# Designing a minibinder against arsenate reductase

The binder covers a patch of Polynucleobacter arsenate reductase where a helix bearing charged and hydrophobic side chains runs beside exposed loops. Every binding result here is computed, as is every structure; none is measured.

Target: MKTYNILFLCTHNSGRSIIAEALASTQAKGKFTGYSAGSTPGDTVSPYAIEIAKEHGYDLSKLRSKSWDEYALPDAPHMDFIITVCDNAAGEECPYWPGNPAVAHWGFPDPSLVEGSEEKKRQAYKDVMVGLKKRIDILADLPDESLDSLNIKAIHSQV

Starting binder: QTEEEYYKEFFKLEDKLYKIYKEKPELDSLEIFMVYMEAIGMMDDGDYEEAKELLEEYIEEIQ

This is the structural model for those sequences.
Amino acid sequence: MKTYNILFLCTHNSGRSIIAEALASTQAKGKFTGYSAGSTPGDTVSPYAIEIAKEHGYDLSKLRSKSWDEYALPDAPHMDFIITVCDNAAGEECPYWPGNPAVAHWGFPDPSLVEGSEEKKRQAYKDVMVGLKKRIDILADLPDESLDSLNIKAIHSQV
Amino acid sequence: QTEEEYYKEFFKLEDKLYKIYKEKPELDSLEIFMVYMEAIGMMDDGDYEEAKELLEEYIEEIQ
Repeated sequence: MKTYNILFLCTHNSGRSIIAEALASTQAKGKFTGYSAGSTPGDTVSPYAIEIAKEHGYDLSKLRSKSWDEYALPDAPHMDFIITVCDNAAGEECPYWPGNPAVAHWGFPDPSLVEGSEEKKRQAYKDVMVGLKKRIDILADLPDESLDSLNIKAIHSQV
Repeated sequence: QTEEEYYKEFFKLEDKLYKIYKEKPELDSLEIFMVYMEAIGMMDDGDYEEAKELLEEYIEEIQ
């Protein structure tokens, strides 16, 4: 079975992309290795994202907010897929990964903007987790030959 | 209708599509993936009603 590297991008790398990293690494039975980064990292990882990663058995020592510059270094892992998870429709400035032909946008509302009880805030992160899990599961179920030829970015433009 | 309301409706449609996908292994998984990604792209573009209609029509076809 071929293993694929997926880089998930957000602006700050504290919530949505952290959850995606953990889910891709733990919920695809070794098909994916998830990574995450931000264009302007500076925030700590959200405690709600940490809870979700822990619940899925992810190694919490790997969780940190990081610059996407780390994945542009010569010895960085090659990324087979690059997926943004910011909310384009809400006008978020989603990072653009230069020179990569396999880019997709899997936008989610920013859960850190939700106000209210701890339960409501936690649920916002859970909603993102549930959506990401379904998308990752279906992607992981595709045959290797489909994944090898798949241009996720071009799918959006084919109608 | 607000963006938050559109996403809540879309998540419900995602859940329904996912359940059908898991219940009917005879369905073409690449076709399902491609339709699903098109709907996600519409949401990303702010074409919320179009995304909803695409998934509703597809779910009706395959369920």

The binder has three helices and 63 residues, so every higher residue number belongs to the target. Each trial makes several swaps in the parent sequence, the best design so far.

## Trial 1

If we make Tyr7→Phe, Tyr21→Phe, Asp44→Thr and Gly46→Phe, do we lose predicted affinity? Tyr7 rests on Pro109, Tyr21 hydrogen-bonds to Asp141, Asp44 to the backbone of Ala89 and Gly107, and Gly46 grazes Ala89.

Yes, it falls sharply. Phe46 reaches Asn88 and Ala89, but those hydrogen bonds vanish, probably outweighing the added packing.

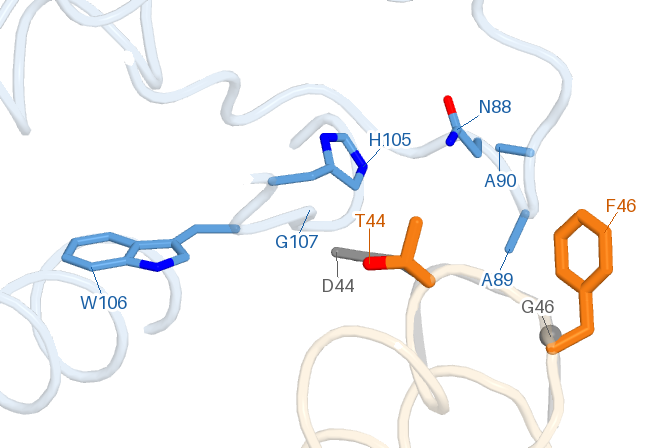
Asp44→Thr and Gly46→Phe near Asn88, Ala89 and His105, with old side chains gray, new ones orange and target residues blue. In every panel, a dashed line is a polar contact in that particular model; the description keeps to bonds found in a majority of the models.

## Trial 2

Should Glu3→Asp, Leu30→Pro, Phe33→His and Asp45→Asn go into affinity maturation? Glu3 lies near Asp87, Leu30 touches Leu142, and Phe33 nestles among Ile138, Leu139, Leu142 and Leu150. Asp45 has no lasting contact.

No; predicted binding is badly undermined, with no reliable placement. Histidine probably suits that greasy patch poorly, and proline may distort helix 2.

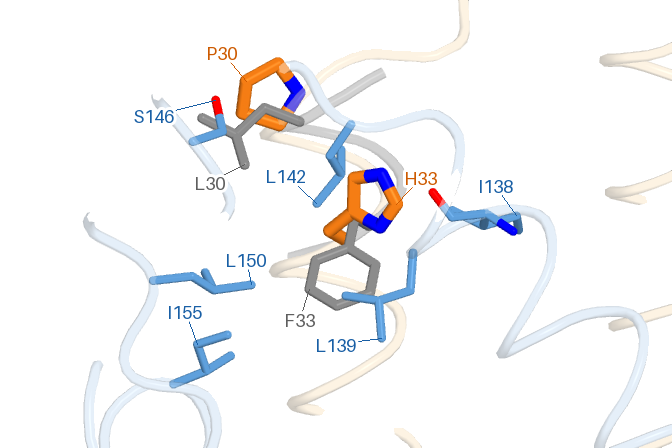
Phe33→His and Leu30→Pro near Ile138 and Leu142, overlaid on the parent's pose.

## Trial 3

Does the variant with Phe11→Met, Met34→Ser, Glu38→Asp and Tyr48→Phe gain or lose predicted affinity? Phe11 touches Phe108, Met34 Ile155 and Tyr48 Ala89; Glu38 has no partner.

Neither; it is about unchanged, and the parent stays. Met11 shifts to Asp127 and Val130, Phe48 keeps Ala89, and Ser34 loses contact. The Phe108 and Ile155 contacts seem dispensable here.

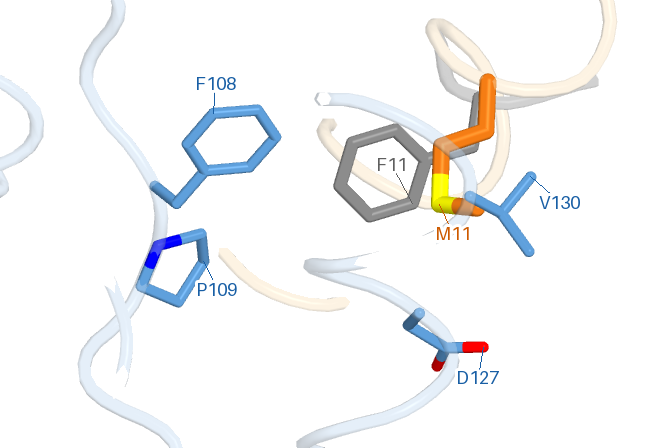
Phe11→Met near Phe108, Asp127 and Val130.

## Trial 4

What do Asp15→Trp, Tyr36→Trp, Gly41→Ser and Asp44→Met do to predicted affinity? Asp15 forms a salt bridge with Lys134, Tyr36 lies against Arg135 and Ile138, Asp44 bonds to target backbone, and Gly41 touches nothing consistently.

They reduce it greatly, leaving the pose uncertain. Tryptophan cannot replace a salt bridge, nor methionine a side-chain hydrogen bond, which may explain the loss.

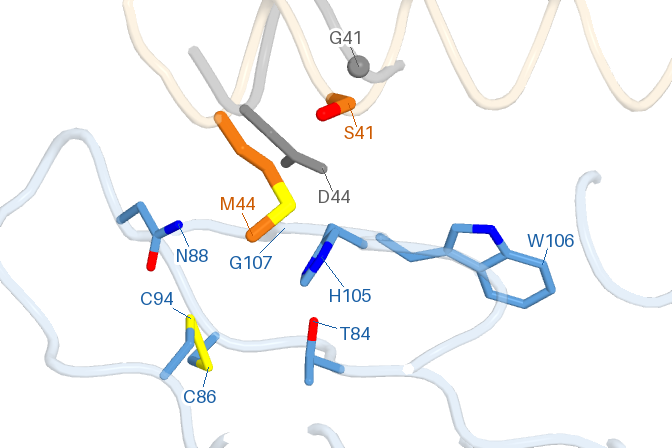
Asp44→Met and Gly41→Ser near Asn88, His105 and Gly107.

## Trial 5

With Glu14→Trp, Asp15→Glu, Leu30→Trp and Tyr36→Trp, is predicted binding stronger or weaker? The old residues meet Arg135, Lys134, Leu142 and the Arg135–Ile138 pair, respectively.

Much weaker, and no convincing complex emerges. The acid that pairs with Arg135 is gone, and three bulky rings may crowd the interface.

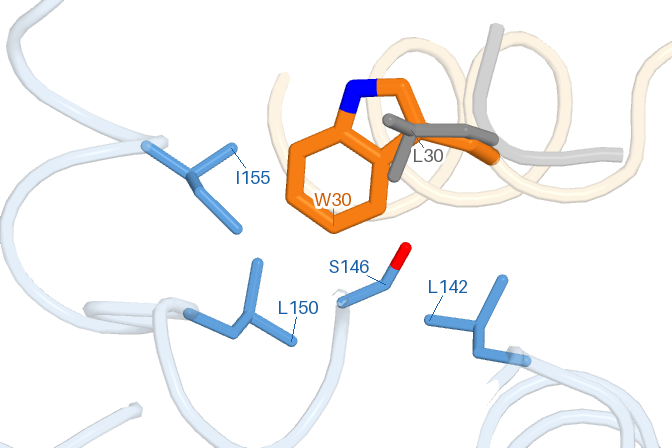
Leu30→Trp near Leu142 and Leu150, overlaid on the parent's pose.

## Trial 6

If we make Tyr7→Phe, Phe33→Trp, Glu38→Ile and Asp44→Phe, does predicted affinity suffer? Tyr7 covers Pro109, Phe33 fills the hydrophobic patch, Asp44 holds the Gly107 backbone, and Glu38 is free.

Yes, severely, and the binder finds no dependable position. Trp33 may overfill the patch, while the Phe44 ring cannot bond as aspartate does.

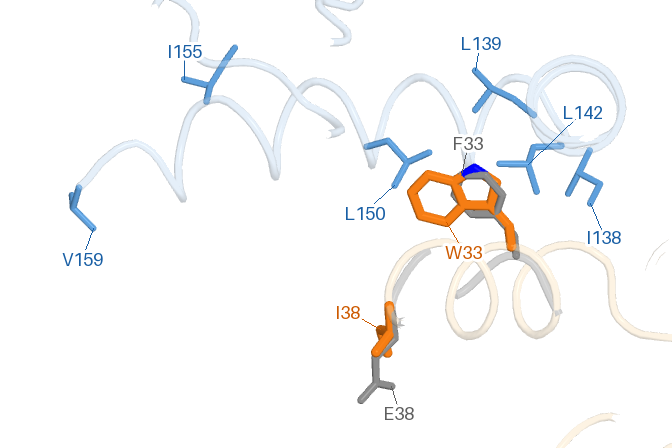
Phe33→Trp and Glu38→Ile near Leu139, Leu150 and Ile155.

## Trial 7

Should Asp15→Glu, Phe33→Leu, Glu38→Arg and Ile40→Val go forward? Asp15 pairs with Lys134, Phe33 reaches across to Leu150, Ile40 touches Trp106 and Arg135, and Glu38 lacks a partner.

No; predicted binding weakens. Glu15 keeps the salt bridge and Val40 both neighbors, but Leu33 misses Leu150, and Tyr18 loses Ile138. Thinner hydrophobic packing is a plausible cause.

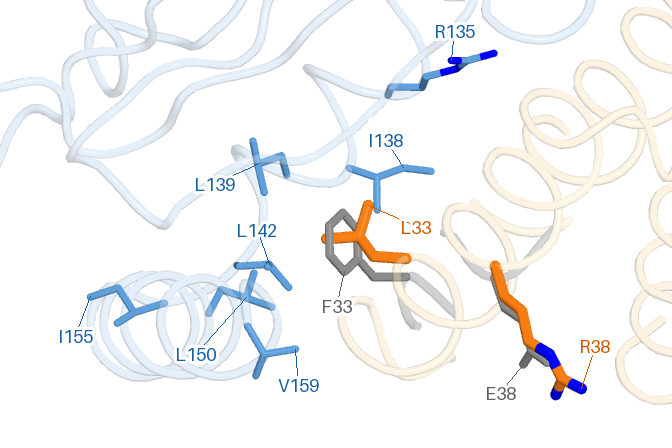
Phe33→Leu and Glu38→Arg near Ile138, Leu142 and Leu150.

## Trial 8

Do Glu14→Ile, Met34→Asn, Tyr36→His and Met37→Ala gain or lose predicted affinity? Glu14 pairs with Arg135, Met34 touches Ile155, Tyr36 leans on Arg135 and Ile138, and Met37 on Trp106.

They lose a great deal, and the docking becomes unreliable. The salt bridge is removed, and alanine is probably too short to cover Trp106.

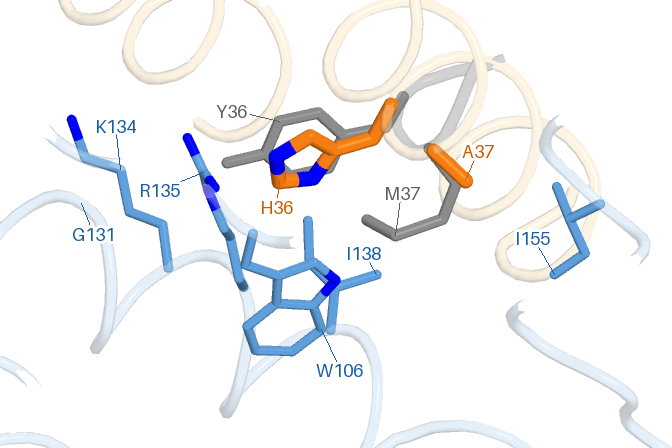
Tyr36→His and Met37→Ala near Trp106, Arg135 and Ile138, overlaid on the parent's pose.

## Trial 9

What happens to predicted affinity with Ser29→Pro, Met42→Tyr, Asp44→Asn and Glu50→Asp? Ser29 brushes Leu142, Asp44 bonds to Ala89 and Gly107, and the other two make no lasting contact.

It rises, and this becomes the parent sequence. Asn44 keeps those bonds and adds one to the His105 backbone, though Tyr48 leaves Ala89. An amide can both donate and accept hydrogen bonds, which may help, but no variant tests it alone.

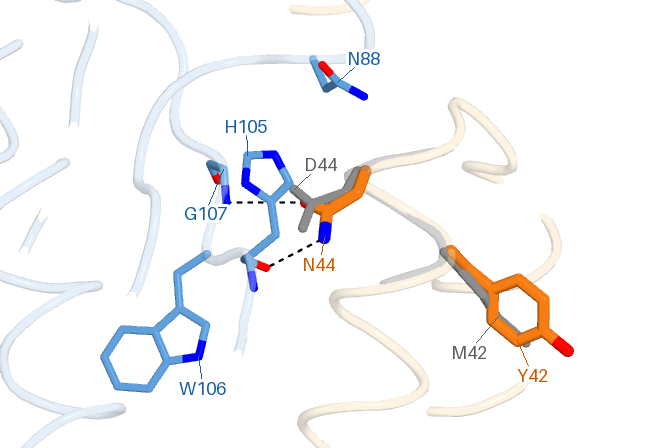
Asp44→Asn and Met42→Tyr near His105 and Gly107.

## Trial 10

Is the variant with Asp15→Asn, Tyr18→Arg, Tyr36→Glu and Met37→Leu predicted to bind more strongly or more weakly? Asp15 pairs with Lys134, Tyr18 bonds to Asp137 while covering Lys134 and Ile138, Tyr36 touches Arg135 and Ile138, and Met37 Trp106.

Far more weakly, without a trustworthy pose. Neutralizing position 15 and putting charges beside Ile138 may both hurt.

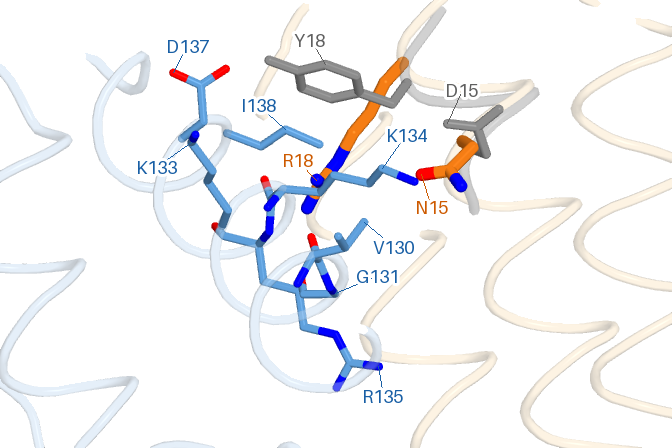
Tyr18→Arg and Asp15→Asn near Lys134, Asp137 and Ile138, overlaid on the parent's pose.

## Trial 11

If we make Phe10→Tyr, Tyr21→Asn, Met37→Gln and Ile40→Arg, do we lose predicted affinity? Phe10 skims Arg135, Tyr21 engages Ile138 and Asp141, and Met37 and Ile40 share Trp106.

Yes, it falls. Gln37 and Arg40 find backbone hydrogen bonds, but Asn44 loses two and Asn21 hardly reaches the target. Arg40 also sits near Arg135, probably repelling it.

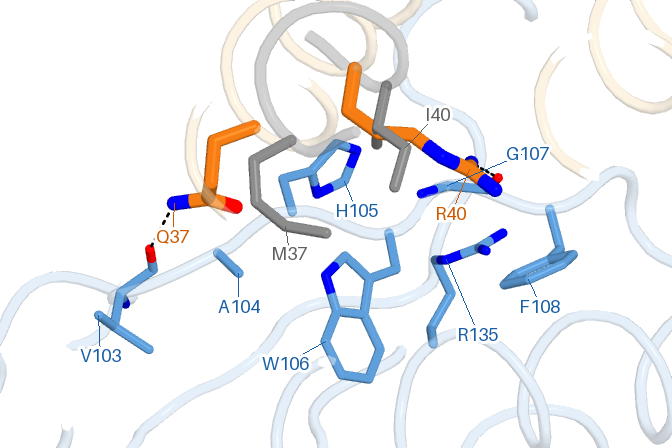
Ile40→Arg and Met37→Gln near Val103, Trp106 and Arg135.

## Trial 12

Do Glu3→Asp, Glu14→Lys, Lys22→Arg and Leu30→Ala belong in affinity maturation? Glu3 neighbors Asp87, Glu14 pairs with Arg135, Lys22 pairs with Asp137 and Asp141, and Leu30 touches Leu142.

No; predicted binding drops steeply, with placement in doubt. Lys14 probably turns attraction to Arg135 into repulsion, and Ala30 offers Leu142 little surface.

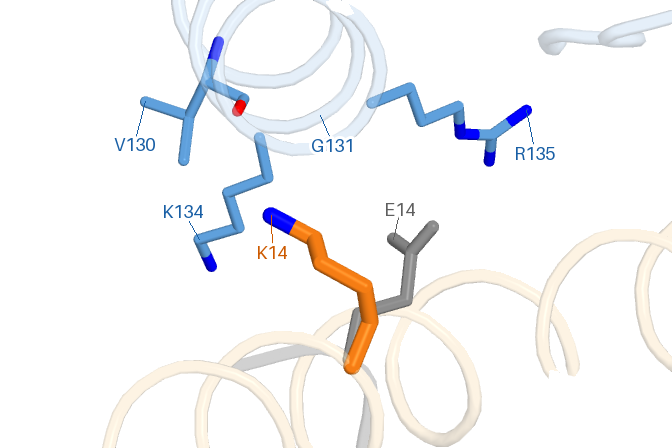
Glu14→Lys near Lys134 and Arg135, overlaid on the parent's pose.

## Trial 13

Is predicted affinity gained or lost with Glu14→Gln, Asp15→Glu, Lys22→Asn and Tyr36→Gln? The first three form salt bridges along the target helix, and Tyr36 lies on Arg135 and Ile138.

Much is lost, and no clear pose remains. Amides at 14 and 22 keep polarity without charge, suggesting that charge matters at one or both.

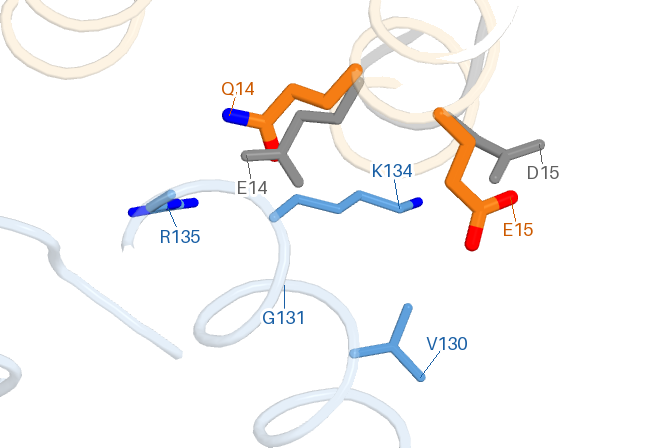
Asp15→Glu and Glu14→Gln near Lys134 and Arg135, overlaid on the parent's pose.

## Trial 14

What do Glu3→Asn, Phe11→Tyr, Tyr21→Phe and Phe33→Leu do to predicted affinity? Glu3 is near Asp87, Phe11 touches Phe108, Tyr21 bonds to Asp141, and Phe33 spans the hydrophobic patch.

They reduce it sharply. Phe21 lacks the bonding hydroxyl, Leu33 retains only Ile138, and the Lys22–Asp137 and Met37–Trp106 contacts disappear. The grip on the target helix appears to loosen.

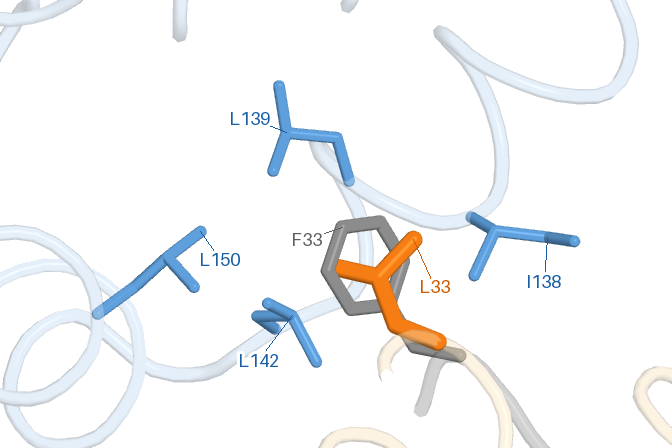
Phe33→Leu near Ile138, Leu139, Leu142 and Leu150.

## Trial 15

Do Glu3→Arg, Tyr7→Trp, Asp15→Glu and Ile40→Val make a stronger or weaker predicted binder? Glu3 faces the like-charged Asp87, Tyr7 bonds to Asp87 and covers Pro109, Asp15 pairs with Lys134, and Ile40 touches Trp106 and Arg135.

Stronger, so all four enter the parent sequence. Arg3 forms a salt bridge with Asp87, and Trp7 spans Phe108 and Pro109. These are the likelier contributors, since Glu15 and Val40 simply preserve contacts.

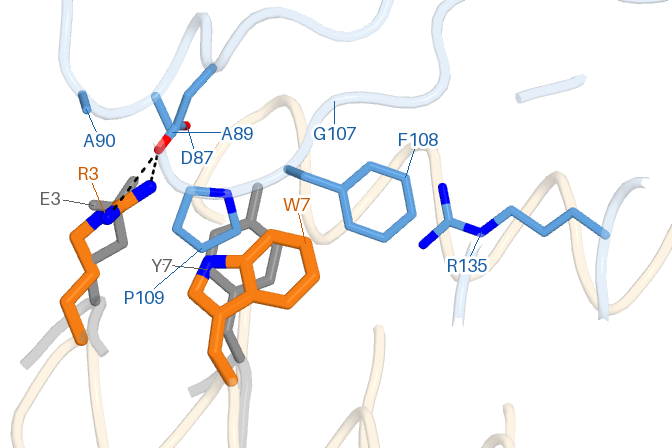
Tyr7→Trp and Glu3→Arg near Asp87, Phe108 and Pro109.

## Trial 16

If we make Phe11→Asn, Ile32→Val, Tyr36→Leu and Asp47→Lys, does predicted affinity fall? Phe11 touches Phe108 and Asp127, Ile32 grazes Ile138, Tyr36 covers Lys134, Arg135 and Ile138, and Asp47 is unengaged.

No, it rises, giving a new parent sequence. Asn11 loses contact and Leu36 only brushes Arg135 and Ile138, while Glu14 gains packing against Lys134. The contacts do not readily explain the improvement.

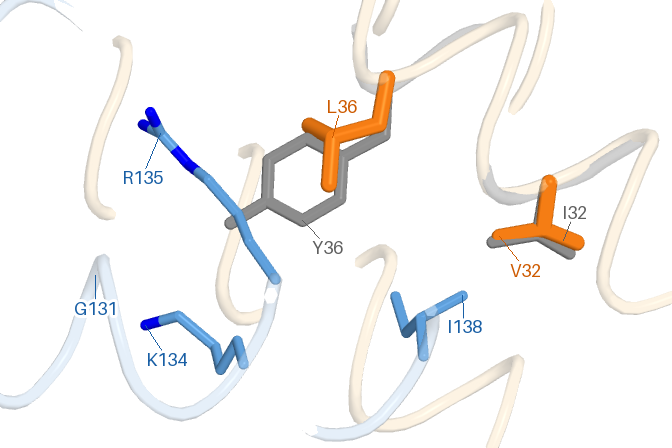
Tyr36→Leu and Ile32→Val near Arg135 and Ile138.

## Trial 17

Should Glu15→Asp, Lys16→Glu, Glu53→Lys and Glu60→Lys be taken forward? Only Glu15 steadily contacts the target, at Lys134.

They are optional; predicted binding is about the same, and the parent stays. Asp15 keeps the salt bridge, so either acid seems to serve, and the charge reversals stay off the interface.

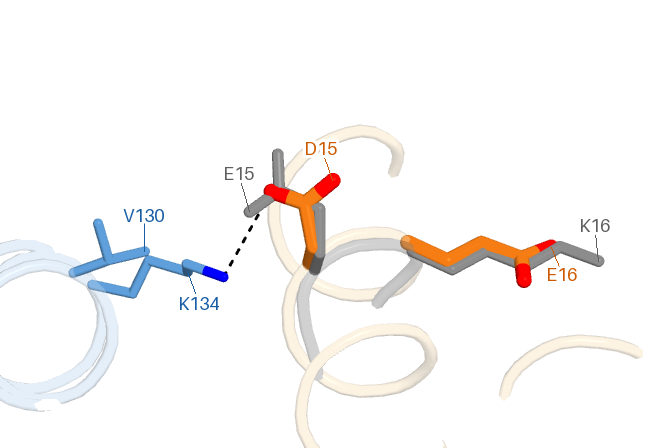
Glu15→Asp and Lys16→Glu near Val130 and Lys134.

## Trial 18

Does the variant with Lys22→Leu, Met34→Asp, Met37→Tyr and Tyr42→Ser gain or lose predicted affinity? Lys22 pairs with Asp137, Met34 skims Leu150, Met37 touches Trp106 and Arg135, and Tyr42 is free.

It loses heavily. Asp34 finds Lys153, but the Asp137 salt bridge goes and Tyr37 trades Arg135 for Ala104. Weakened contacts at Trp7, Tyr21 and Asn44 suggest a disturbed fit.

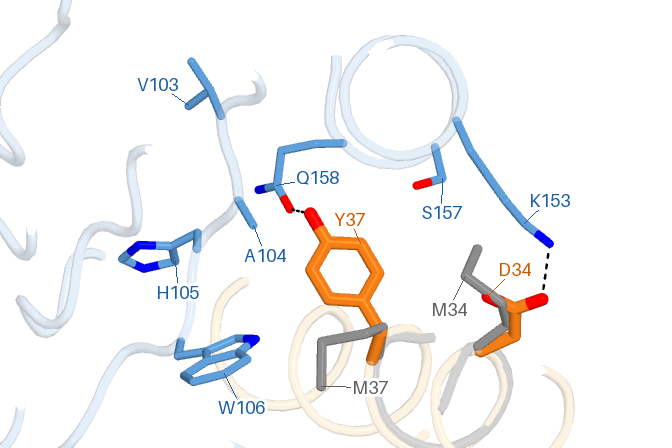
Met37→Tyr and Met34→Asp near Ala104, Trp106 and Lys153.

## Trial 19

How do Trp7→Tyr, Glu14→Asp, Glu15→Tyr and Phe33→Ile affect predicted affinity? Trp7 covers Phe108 and Pro109, the glutamates pair with Arg135 and Lys134, and Phe33 touches Trp106, Ile138, Leu139 and Leu150.

They reduce it greatly. Tyr7 keeps only Pro109 and Ile33 only Ile138, while Asp14 switches to Lys134, which Tyr15 scarcely reaches. Lost packing and the abandoned Arg135 bridge probably both count.

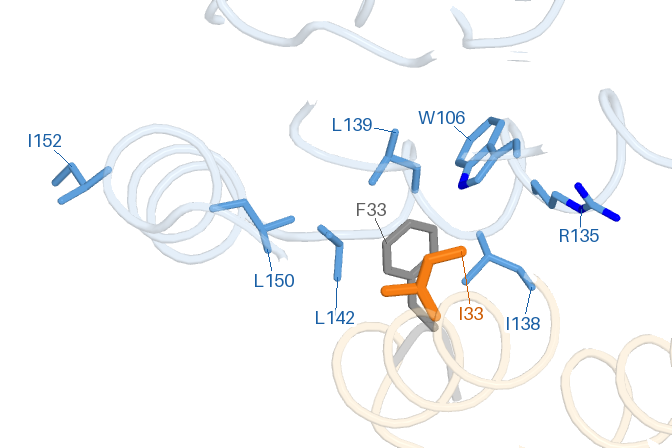
Phe33→Ile near Trp106, Ile138 and Leu150.

## What the target wants

The best design is that of trial 16, which also carries the swaps of trials 9 and 15. Its modelled interface is confident, and its predicted binding is far better than the starting binder's.

Final binder: QTREEYWKEFNKLEEKLYKIYKEKPELDPLEVFMVLMEAVGYMNDGKYEDAKELLEEYIEEIQ

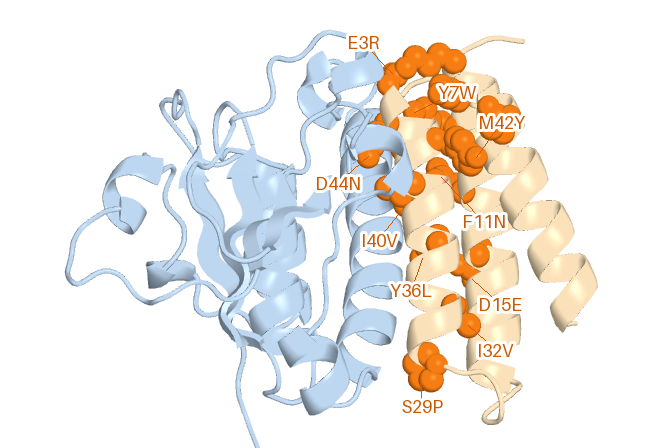
The final complex, with the target pale blue, the binder pale orange and changed side chains as orange spheres.

Because swaps come in groups, preferences at single positions are inferences. The predictions favor complementary charges along binder helix 1: Arg3 for Asp87, Glu14 for Arg135, either acid at 15 for Lys134, and Lys22 for Asp137. They favor Trp7 over Phe108 and Pro109, and tyrosines at 18 and 21 that cover Ile138 while bonding to Asp137 and Asp141.

On helix 2, they favor Leu30 against Leu142, Phe33 in the hydrophobic patch, Met37 and a branched nonpolar residue at 40 against Trp106, and Asn44 beside the His105–Gly107 backbone. Positions 11 and 36 need no aromatic ring.

The predictions argue against replacing Glu14, Tyr21, Phe33 or Met37, dropping the charge at 15 or 22, placing a positive charge beside Arg135, or putting a bulky hydrophobic side chain at 44.